The binder covers a mixed surface on its target, made of a helix that presents acidic and nonpolar side chains, strands rich in aromatic residues, and the adjoining loops. The target is a HicB family antitoxin of a type II toxin-antitoxin system from Vampirovibrio sp., possibly a single domain of it, and the binder is a 115-residue nanobody (VHH). All structures and binding effects here are computed, not measured, and may be mistaken.

Target sequence: MSNSNEKNLEYYLALPWSFSIEKKNDAGEYYFARVNELKCFTHGQTADEAMKNIMEALQLHIEASIEDGTPIQEPPKPEEFKGQIAYRTKPEKHYQIAKEANRRNISINKLIDQAVDSVISA

Starting nanobody: QVQLVESGGGLVQAGGSLRLSCAASGFTISRKIAAWYRQAPGKEREWVAAIYHVKNVTKYADSVKGRFTISRDNAKNTVYLQMNSLKPEDTAVYYCYVPEEDSYWGQGTQVTVSA

In silico complex, binder last:
Amino acid sequence: MSNSNEKNLEYYLALPWSFSIEKKNDAGEYYFARVNELKCFTHGQTADEAMKNIMEALQLHIEASIEDGTPIQEPPKPEEFKGQIAYRTKPEKHYQIAKEANRRNISINKLIDQAVDSVISA
Amino acid sequence: QVQLVESGGGLVQAGGSLRLSCAASGFTISRKIAAWYRQAPGKEREWVAAIYHVKNVTKYADSVKGRFTISRDNAKNTVYLQMNSLKPEDTAVYYCYVPEEDSYWGQGTQVTVSA
């Protein structure tokens, strides 16, 4: 699919990019920022500055990539996930999982969901 | 082993010029954001200038805009800070910084501007 107007700057800026901002103290106080899906990093003297700077860095990255034809890796979108996860474990643990699910009168999937919720929602 | 090494600091009279260098080893500075910070005695480290990872976009603190120029030489793996029309308030230790997964700082180079 090669269409001259399909994926422009506006398209990429609207994608669900994930950002991280971290306060650092290793060389005085400053903030480190990154676009998690890209090797795109910056800094700031405040969290607000770091956030503004990482948005600018992302925009420049996208603009340059479009101009020179470099592929831009897109962040994963929720609709790309079907909820199917392949989990491989030892037979002993599989038995214990099945036994616990039965004891609670729930499915193995539901037991695993409950266990994962505490990690994801923390 | 990743290193940033600053050089080019010294003593200069007000109105003078200096060029700072930040030589990188163990990684390539092309396509990375690089910045200069400075720290005067008893003050917090403050941002001075940055050069962006693409398009040679540069940014400057208001206090140095028009007097300082940041640049990059990819062949020498080095970032520069050209400082013109220096003032006593520019006196500080100047640090090179490259934000990365392990963020890299140089050791600093002293700039002293006498009245």
């Amino acid at each position: 699919m090669s269409n001259s107007n399909e994926k422009n700057l506006e398209y990429y800026l609207a994608l669900p990019w994930s950002f991280s901002i971290e306060k650092k103290n290793d060389a005085g106080e400053y903030y480190f920022a990154r676009v998690n899906e890209l090797k795109c990093f910056t800094h700031g003297q405040t969290a607000d500055e770091a956030m503004k700077n990482i948005m600018e860095a992302l925009q420049l990255h996208i603009e340059a990539s479009i101009e020179d034809g470099t592929p831009i890796q897109e962040p994963p979108k929720p609709e790309e996930f079907k909820g199917q996860i392949a989990y491989r474990t030892k037979p002993e643990k599989h038995y214990q999982i099945a036994k616990e699910a039965n004891r609670r009168n729930i499915s193995i999937n539901k037991l695993i969901d409950q266990a994962v919720d505490s990690v994801i929602s923390a | 082993q990743v290193q940033l090494v600053e050089s080019g600091g010294g003593l200069v009279q007000a109105g003078g010029s200096l060029r700072l260098s930040c030589a990188a080893s163990g990684f390539t500075i092309s396509r990375k954001i690089a910045a200069w910070y400075r720290q005067a005695p008893g003050k917090e480290r403050e941002w001075v200038a940055a050069i962006y990872h693409v398009k040679n976009v540069t940014k400057y603190a208001d206090s140095v805009k028009g007097r300082f120029t940041i640049s990059r030489d990819n062949a020498k793996n080095t970032v520069y800070l050209q400082m013109n029309s220096l003032k006593p308030e520019d006196t500080a230790v100047y640090y090179c910084y490259v934000p990365e997964e392990d963020s890299y700082w140089g050791q600093g180079t002293q700039v002293t501007v006498s009245a």

Numbering is sequential along each chain, with no antibody scheme applied. In the starting model, CDR2 lies along the target's helix from E56 to E67. CDR1 and CDR3 meet the target's strands around F32, F41, T42 and H43, while framework residues reach target A27, Y30, H43 and Q45. Each variant changes the running best, initially the starting nanobody, and its changes are carried forward only if it improves on that design.

## Variant 1

The changes are A35K/Y52H/E101H, and the predicted verdict is strongly destabilizing for binding. In the starting nanobody, A35 rests against target H43, Y52 hydrogen-bonds to target E56 while covering A57 and L60, and E101 forms a salt bridge with target R34. The variant cannot be placed reliably on the target. Crowding by the lysine and loss of either polar link are plausible causes, but they cannot be separated.

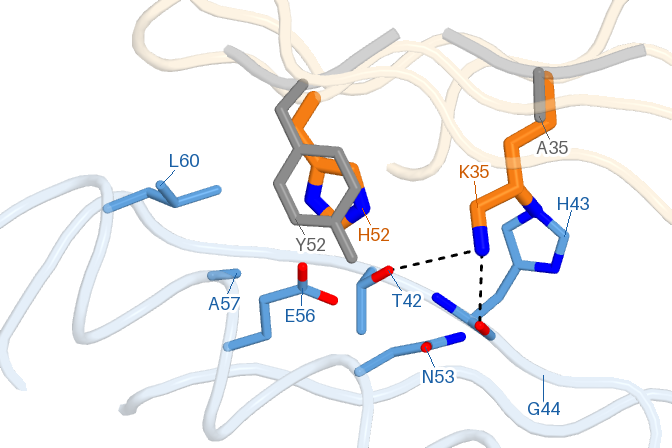
Y52H and A35K near target T42, H43, E56, A57 and L60, with old side chains gray, new ones orange and target residues blue. Here and below, any dashes link polar atoms that lie close in one sampled model; only those that persist from model to model count as bonds in the text.

## Variant 2

Y97N is a predicted loss for binding. Binder Y97, in CDR3, lies against the rings of target Y30 and H43, and with asparagine there the model finds no dependable bound arrangement. A small amide probably cannot replace the broad face of an aromatic ring.

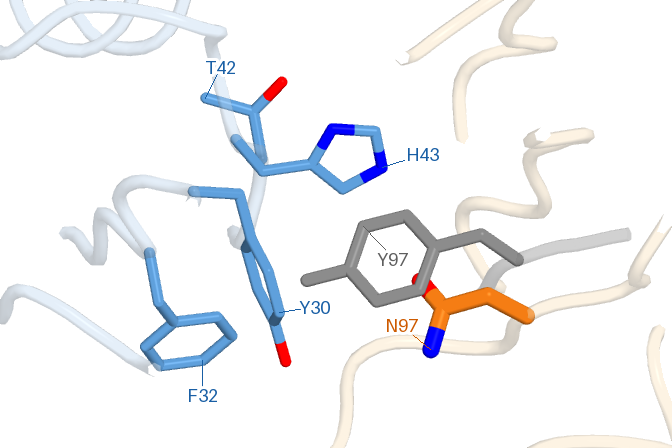
Y97N with target Y30, F32, T42 and H43.

## Variant 3

H53I/K55Y, compared with the running best, is predicted to reduce affinity for the target. Binder H53 hydrogen-bonds to the backbone of target A57 and touches H61, whereas isoleucine makes no lasting contact. Binder K55 forms salt bridges with target E63 and E67; tyrosine instead leans on L60, E63 and A64 and hydrogen-bonds to the A64 backbone. The bond from binder Y52 to target E56 also disappears, so the new contacts apparently fail to repay the polar ones lost.

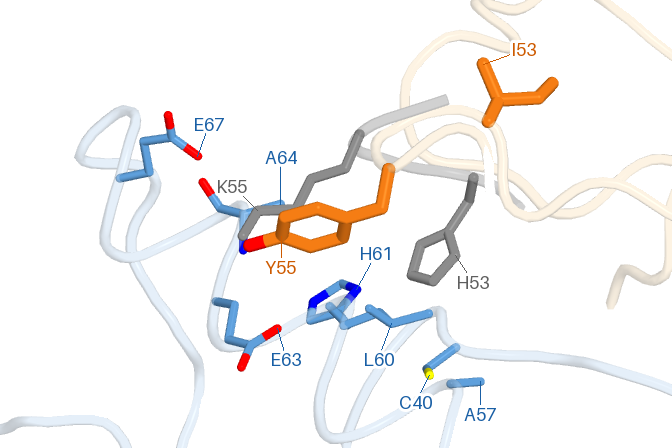
H53I and K55Y with target A57, L60, H61, E63, A64 and E67.

## Variant 4

With K55Y as the only change, the predicted effect on binding is strongly destabilizing. No reliable complex emerges once this CDR2 lysine is replaced, which suggests that its charge pairing with target E63 and E67 helps position the loop. The contacts do not explain why the change fares worse alone than with H53I.

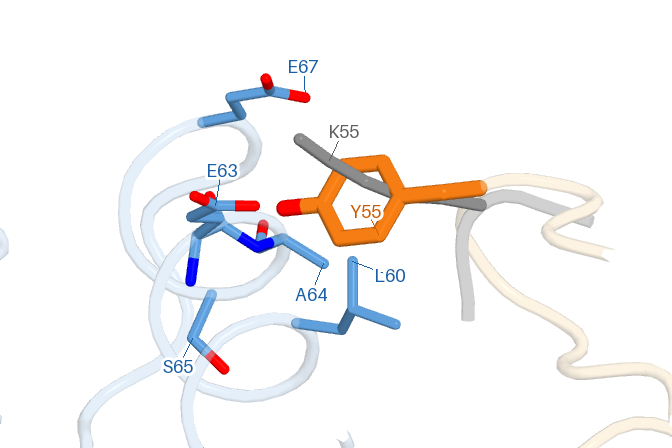
K55Y laid onto the earlier design's pose, with target L60, E63, A64 and E67.

## Variant 5

K55E/E101Q is an expected loss for binding. Glutamate at binder position 55 would face the target's acidic E63 and E67, and it makes no stable contact. Binder Q101 only grazes target R34 and F41, where E101 had a salt bridge and a close contact. Binder K59 gains a hydrogen bond to target N53, but binder Y52 loses hold of target E56. Either change could be responsible, since each removes a charge pairing.

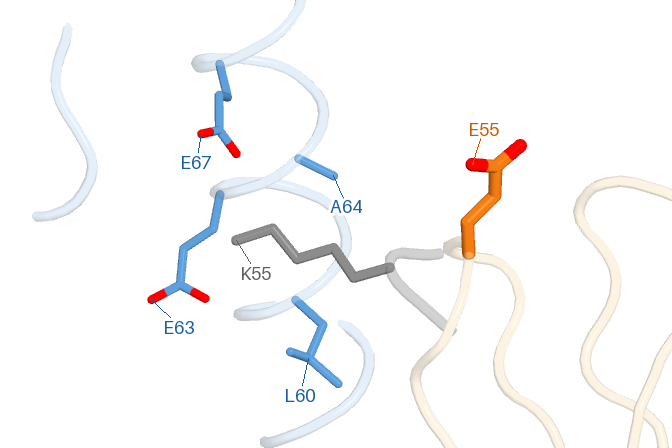
K55E with target L60, E63, A64 and E67.

## Variant 6

E100D is predicted to enhance affinity for the target and becomes the running best. Both glutamate and aspartate at this CDR3 position sit against target F41. The shorter side chain keeps the same charge and the same partner, so the contacts leave the improvement unexplained.

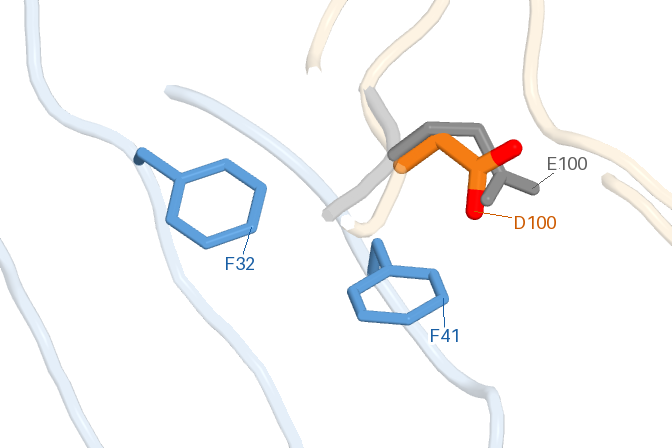
E100D with target F32 and F41.

## Variant 7

This variant carries V54T/Y97F/S103T, and its computed verdict is destabilizing for binding. Binder V54 fits against target L60 and A64, but the more polar threonine merely brushes A64. Binder F97 keeps the tyrosine's contacts with target Y30 and H43. Binder T103 reaches target K24, Y30 and F32 and hydrogen-bonds to Y30, where serine only skimmed F32. Binder D102 gains a salt bridge to target K24, while binder Y52 and H53 let go of target E56 and A57, respectively. A loosened CDR2 may outweigh the CDR3 gains, though no change is isolated.

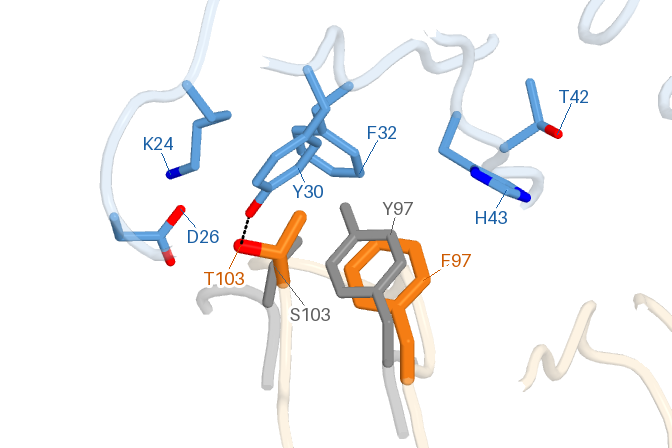
Y97F and S103T with target K24, Y30, F32 and H43.

## Variant 8

K55I is a large predicted loss for binding. Isoleucine offers hydrocarbon surface but cannot reproduce the lysine's salt bridges to target E63 and E67, and the nanobody no longer docks convincingly. As with tyrosine, nonpolar bulk seems a poor substitute for positive charge here.

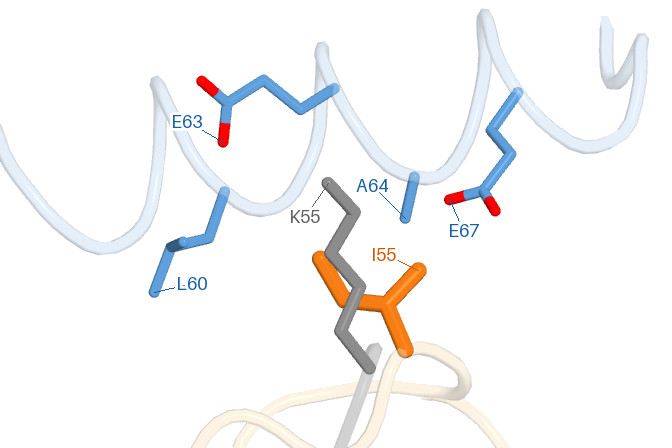
K55I with target L60, E63, A64 and E67.

## Variant 9

Relative to the running best, A35G/D100W is predicted to enhance affinity, and both changes are carried forward. Binder A35 has only a marginal contact with target H43, which glycine gives up. Binder W100 spans target K39 and F41, where aspartate met only F41; an indole suits both an aromatic neighbor and a lysine's long chain. Elsewhere, binder P99 reaches target H43 and binder D102 pairs with target K24. The links from binder Y37 to target H43, binder K55 to target E63 and binder Y97 to target Y30 weaken or vanish. The tryptophan is a plausible source of the gain, but the glycine may contribute.

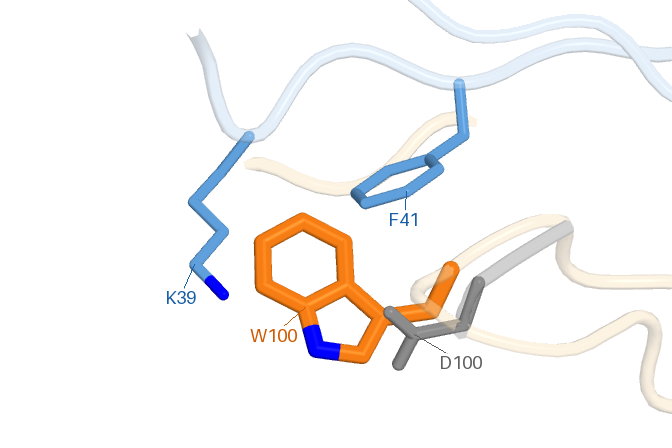
D100W with target K39 and F41.

## Variant 10

For Y52F/P99I/S103K, the modelled verdict is strongly destabilizing for binding. Phenylalanine lacks the hydroxyl that links binder Y52 to target E56. Isoleucine replaces the compact binder P99, nestled among target F32, F41, T42 and H43, and a long lysine replaces binder S103, which hydrogen-bonds to target Y30 and H43. No trustworthy complex results, and the cost cannot be assigned to any one change.

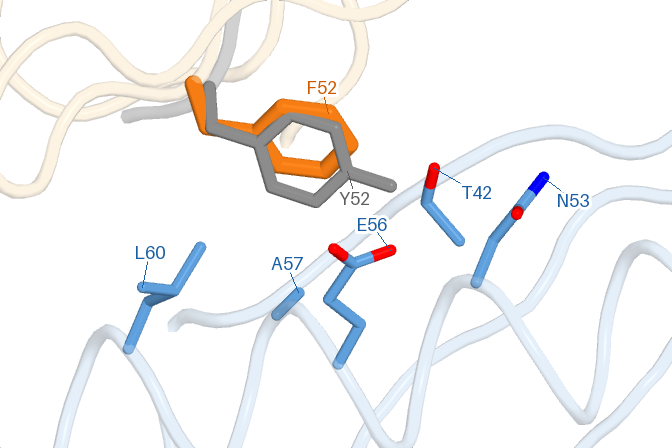
Y52F laid onto the earlier design's pose, with target T42, N53, E56, A57 and L60.

## Variant 11

T28S/I33Q/S103T is a predicted gain for binding and becomes the running best. Binder position 28 has no persistent target contact with either side chain. In CDR1, I33 only skims target F41, T42 and A57, whereas Q33 settles against T42 and hydrogen-bonds to it. Binder T103 keeps the serine's bond to target H43 and lies against that ring, leaving Y30 and F32.

Nearby, binder Y37 gains hydrogen bonds to target H43 and Q45, as binder W47 loses its backbone bond to Q45. Binder H53 shifts its bond from the target's A57 backbone to H61. Better polar pairing along the strand may explain the gain, although the credit belongs to the set.

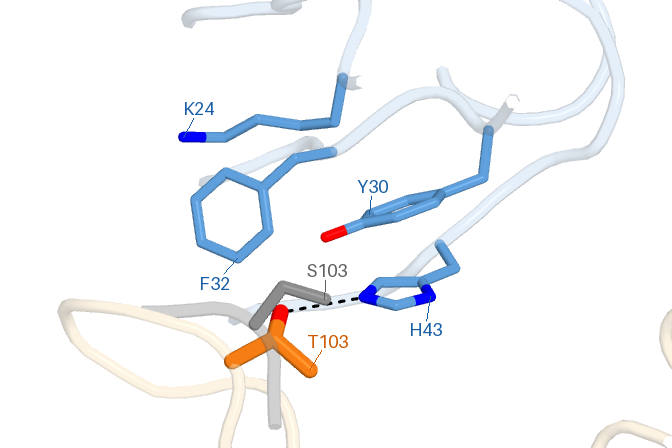
S103T with target K24, Y30, F32 and H43.

## Variant 12

Y52H/V54I/P99T is expected to reduce affinity sharply relative to the running best. Binder H52 still touches target A57 and L60 but loses E56, perhaps because it is shorter than tyrosine. Binder I54 keeps target A64 and trades L60 for H61, while binder T99 loses the proline's contact with target T42. New links, including binder K59 to target N53 and binder D102 to target K24, evidently do not compensate.

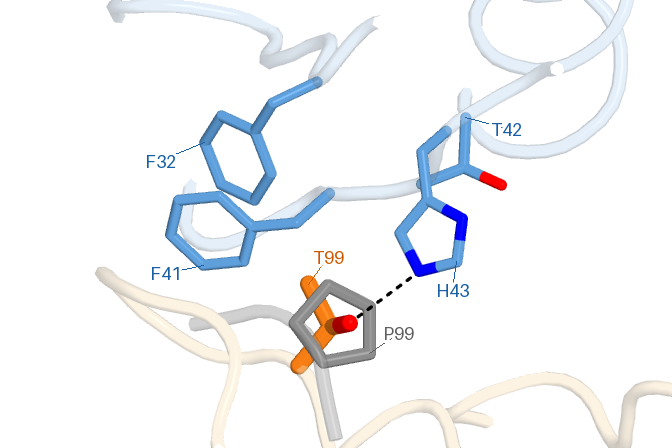
P99T with target F32, F41, T42 and H43.

## Variant 13

The changes K55D/W100L are computed to be strongly destabilizing for binding. In the running best, K55 lies across target L60 and A64 and pairs with E67; aspartate holds none of these. Binder L100 only brushes target F32 and F41, in place of the tryptophan's contact with K39 and F41. Binder Y52 also parts from target E56. Both the helix and strand sides of the interface thus lose contacts.

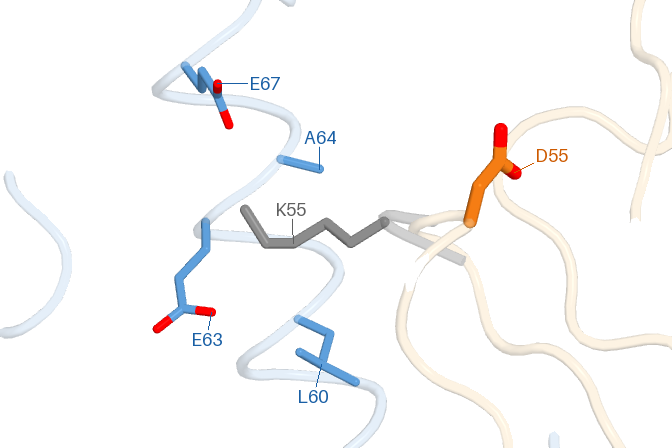
K55D with target L60, E63, A64 and E67.

## Variant 14

K55D alone is a large predicted loss for binding, so the previous result does not require W100L. The aspartate again stays clear of the target, plausibly because it is short and repelled by E63 and E67. Binder H53 rearranges against target L60 and the H61 backbone, and the bond from binder Y52 to target E56 breaks. The effect therefore appears to spread through CDR2.

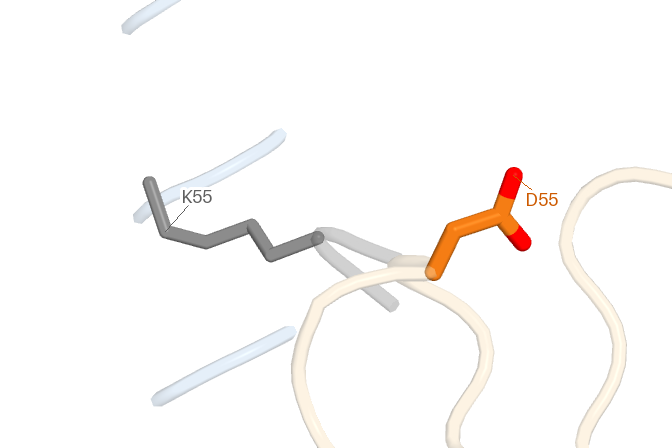
K55D with the old binder laid onto the new pose, where no target residue is close enough to be drawn.

## Variant 15

Against the running best, P99M is predicted to reduce affinity. Methionine touches the same target residues as proline: F32, F41, T42 and H43. However, binder T103 loses target H43, and binder W47 moves from target Q45 to H43, while binder E101 and D102 gain contacts with target F41 and K24. Proline may matter for the shape it imposes on CDR3, which a flexible side chain would not maintain.

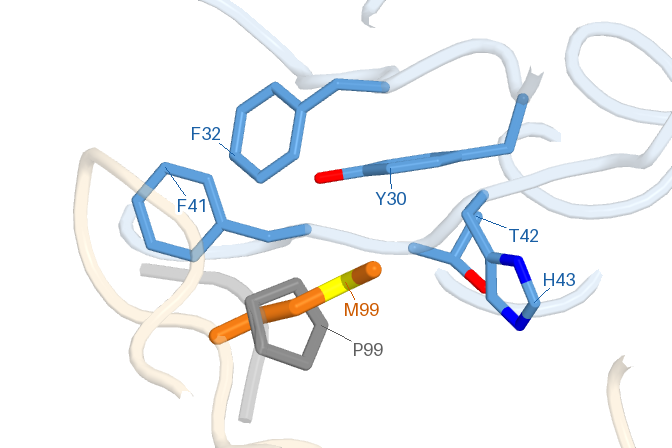
P99M with target Y30, F32, F41, T42 and H43.

## Variant 16

Here the change is Y97P, and the prediction is strongly destabilizing for binding. The binder loses the ring that lies against target H43, and its placement becomes uncertain. Proline also removes a backbone NH and could distort the strand leading into CDR3.

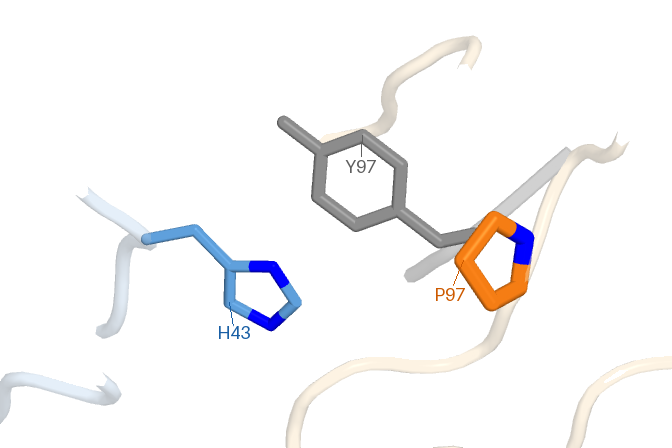
Y97P laid onto the earlier design's pose, with target H43.

## Variant 17

Y97R/P99I/W100I is a large expected loss for binding. It replaces the CDR3 rings that meet target H43, the F32/F41/T42 surface and the K39/F41 pair, and no credible bound model remains. The outcome agrees with the single changes at binder positions 97 and 99, but reveals little about position 100.

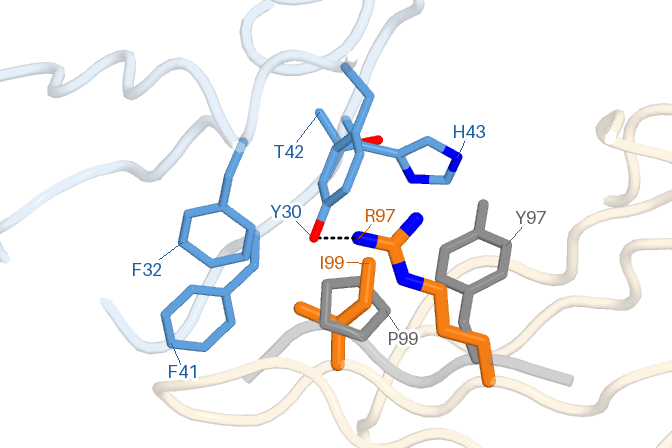
Y97R and P99I with target Y30, F32, F41, T42 and H43.

## Variant 18

K59E, compared with the running best, is predicted to reduce affinity for the target. Binder K59 forms a salt bridge with target E56, and glutamate puts a like charge beside that residue instead. Binder K55 also slips off target L60. Attraction turned to repulsion is the likely explanation.

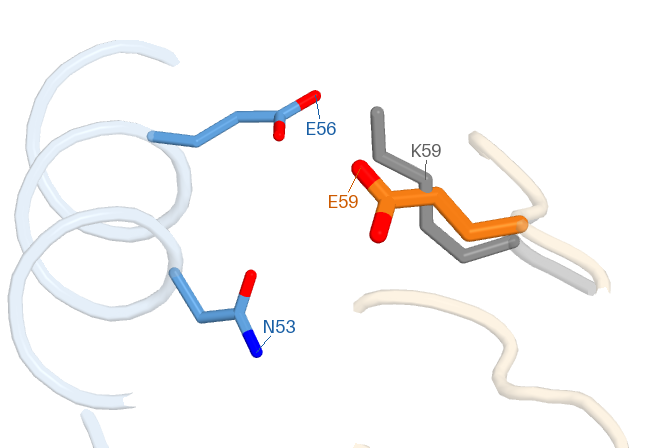
K59E with target N53 and E56.

## The final design and the target's preferences

The best design overall is variant 11, which differs from the start by T28S/I33Q/A35G/E100W/S103T. It is predicted to bind far better than the starting nanobody, and its interface is modelled with confidence.

Final nanobody: QVQLVESGGGLVQAGGSLRLSCAASGFSISRKQAGWYRQAPGKEREWVAAIYHVKNVTKYADSVKGRFTISRDNAKNTVYLQMNSLKPEDTAVYYCYVPWEDTYWGQGTQVTVSA

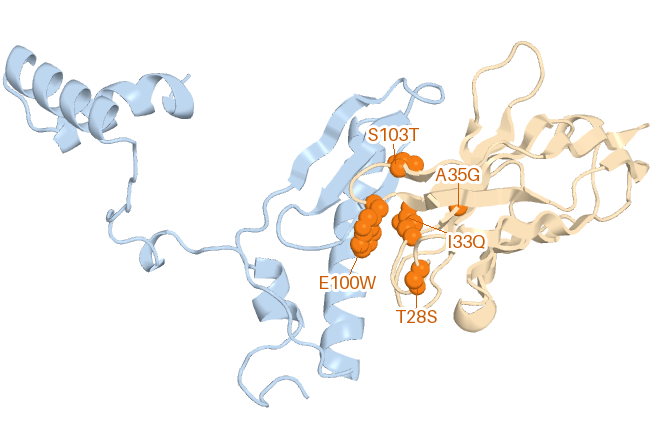
The whole final complex, with the target pale blue, the binder pale orange and the side chains that differ from the start as orange spheres.

Along the target's helix, the predictions favor positive charge in CDR2: lysine at binder position 55 for target E67, and at position 59 for target E56. They also favor keeping binder Y52, whose hydrogen bond to target E56 is absent from many poorer variants, together with H53 at target H61 and V54 on target L60 and A64. These last three binder positions were changed only in combinations, so the evidence for them is weaker.

On the strands, the predictions favor an aromatic ring at binder position 97 against target H43, and proline at 99 among target F32, F41, T42 and H43. Binder E101 supplies a negative charge for target R34 and K39. Tryptophan at 100 over target K39 and F41, glutamine at 33 for target T42 and threonine at 103 for target H43 are supported as members of improving sets. Framework residues Y37, R45, W47 and W105 complete the binder's surface. The changes most clearly disfavored are acidic residues at binder positions 55 and 59, uncharged bulk at 55, loss of the aromatic ring at 97 and replacement of the proline at 99.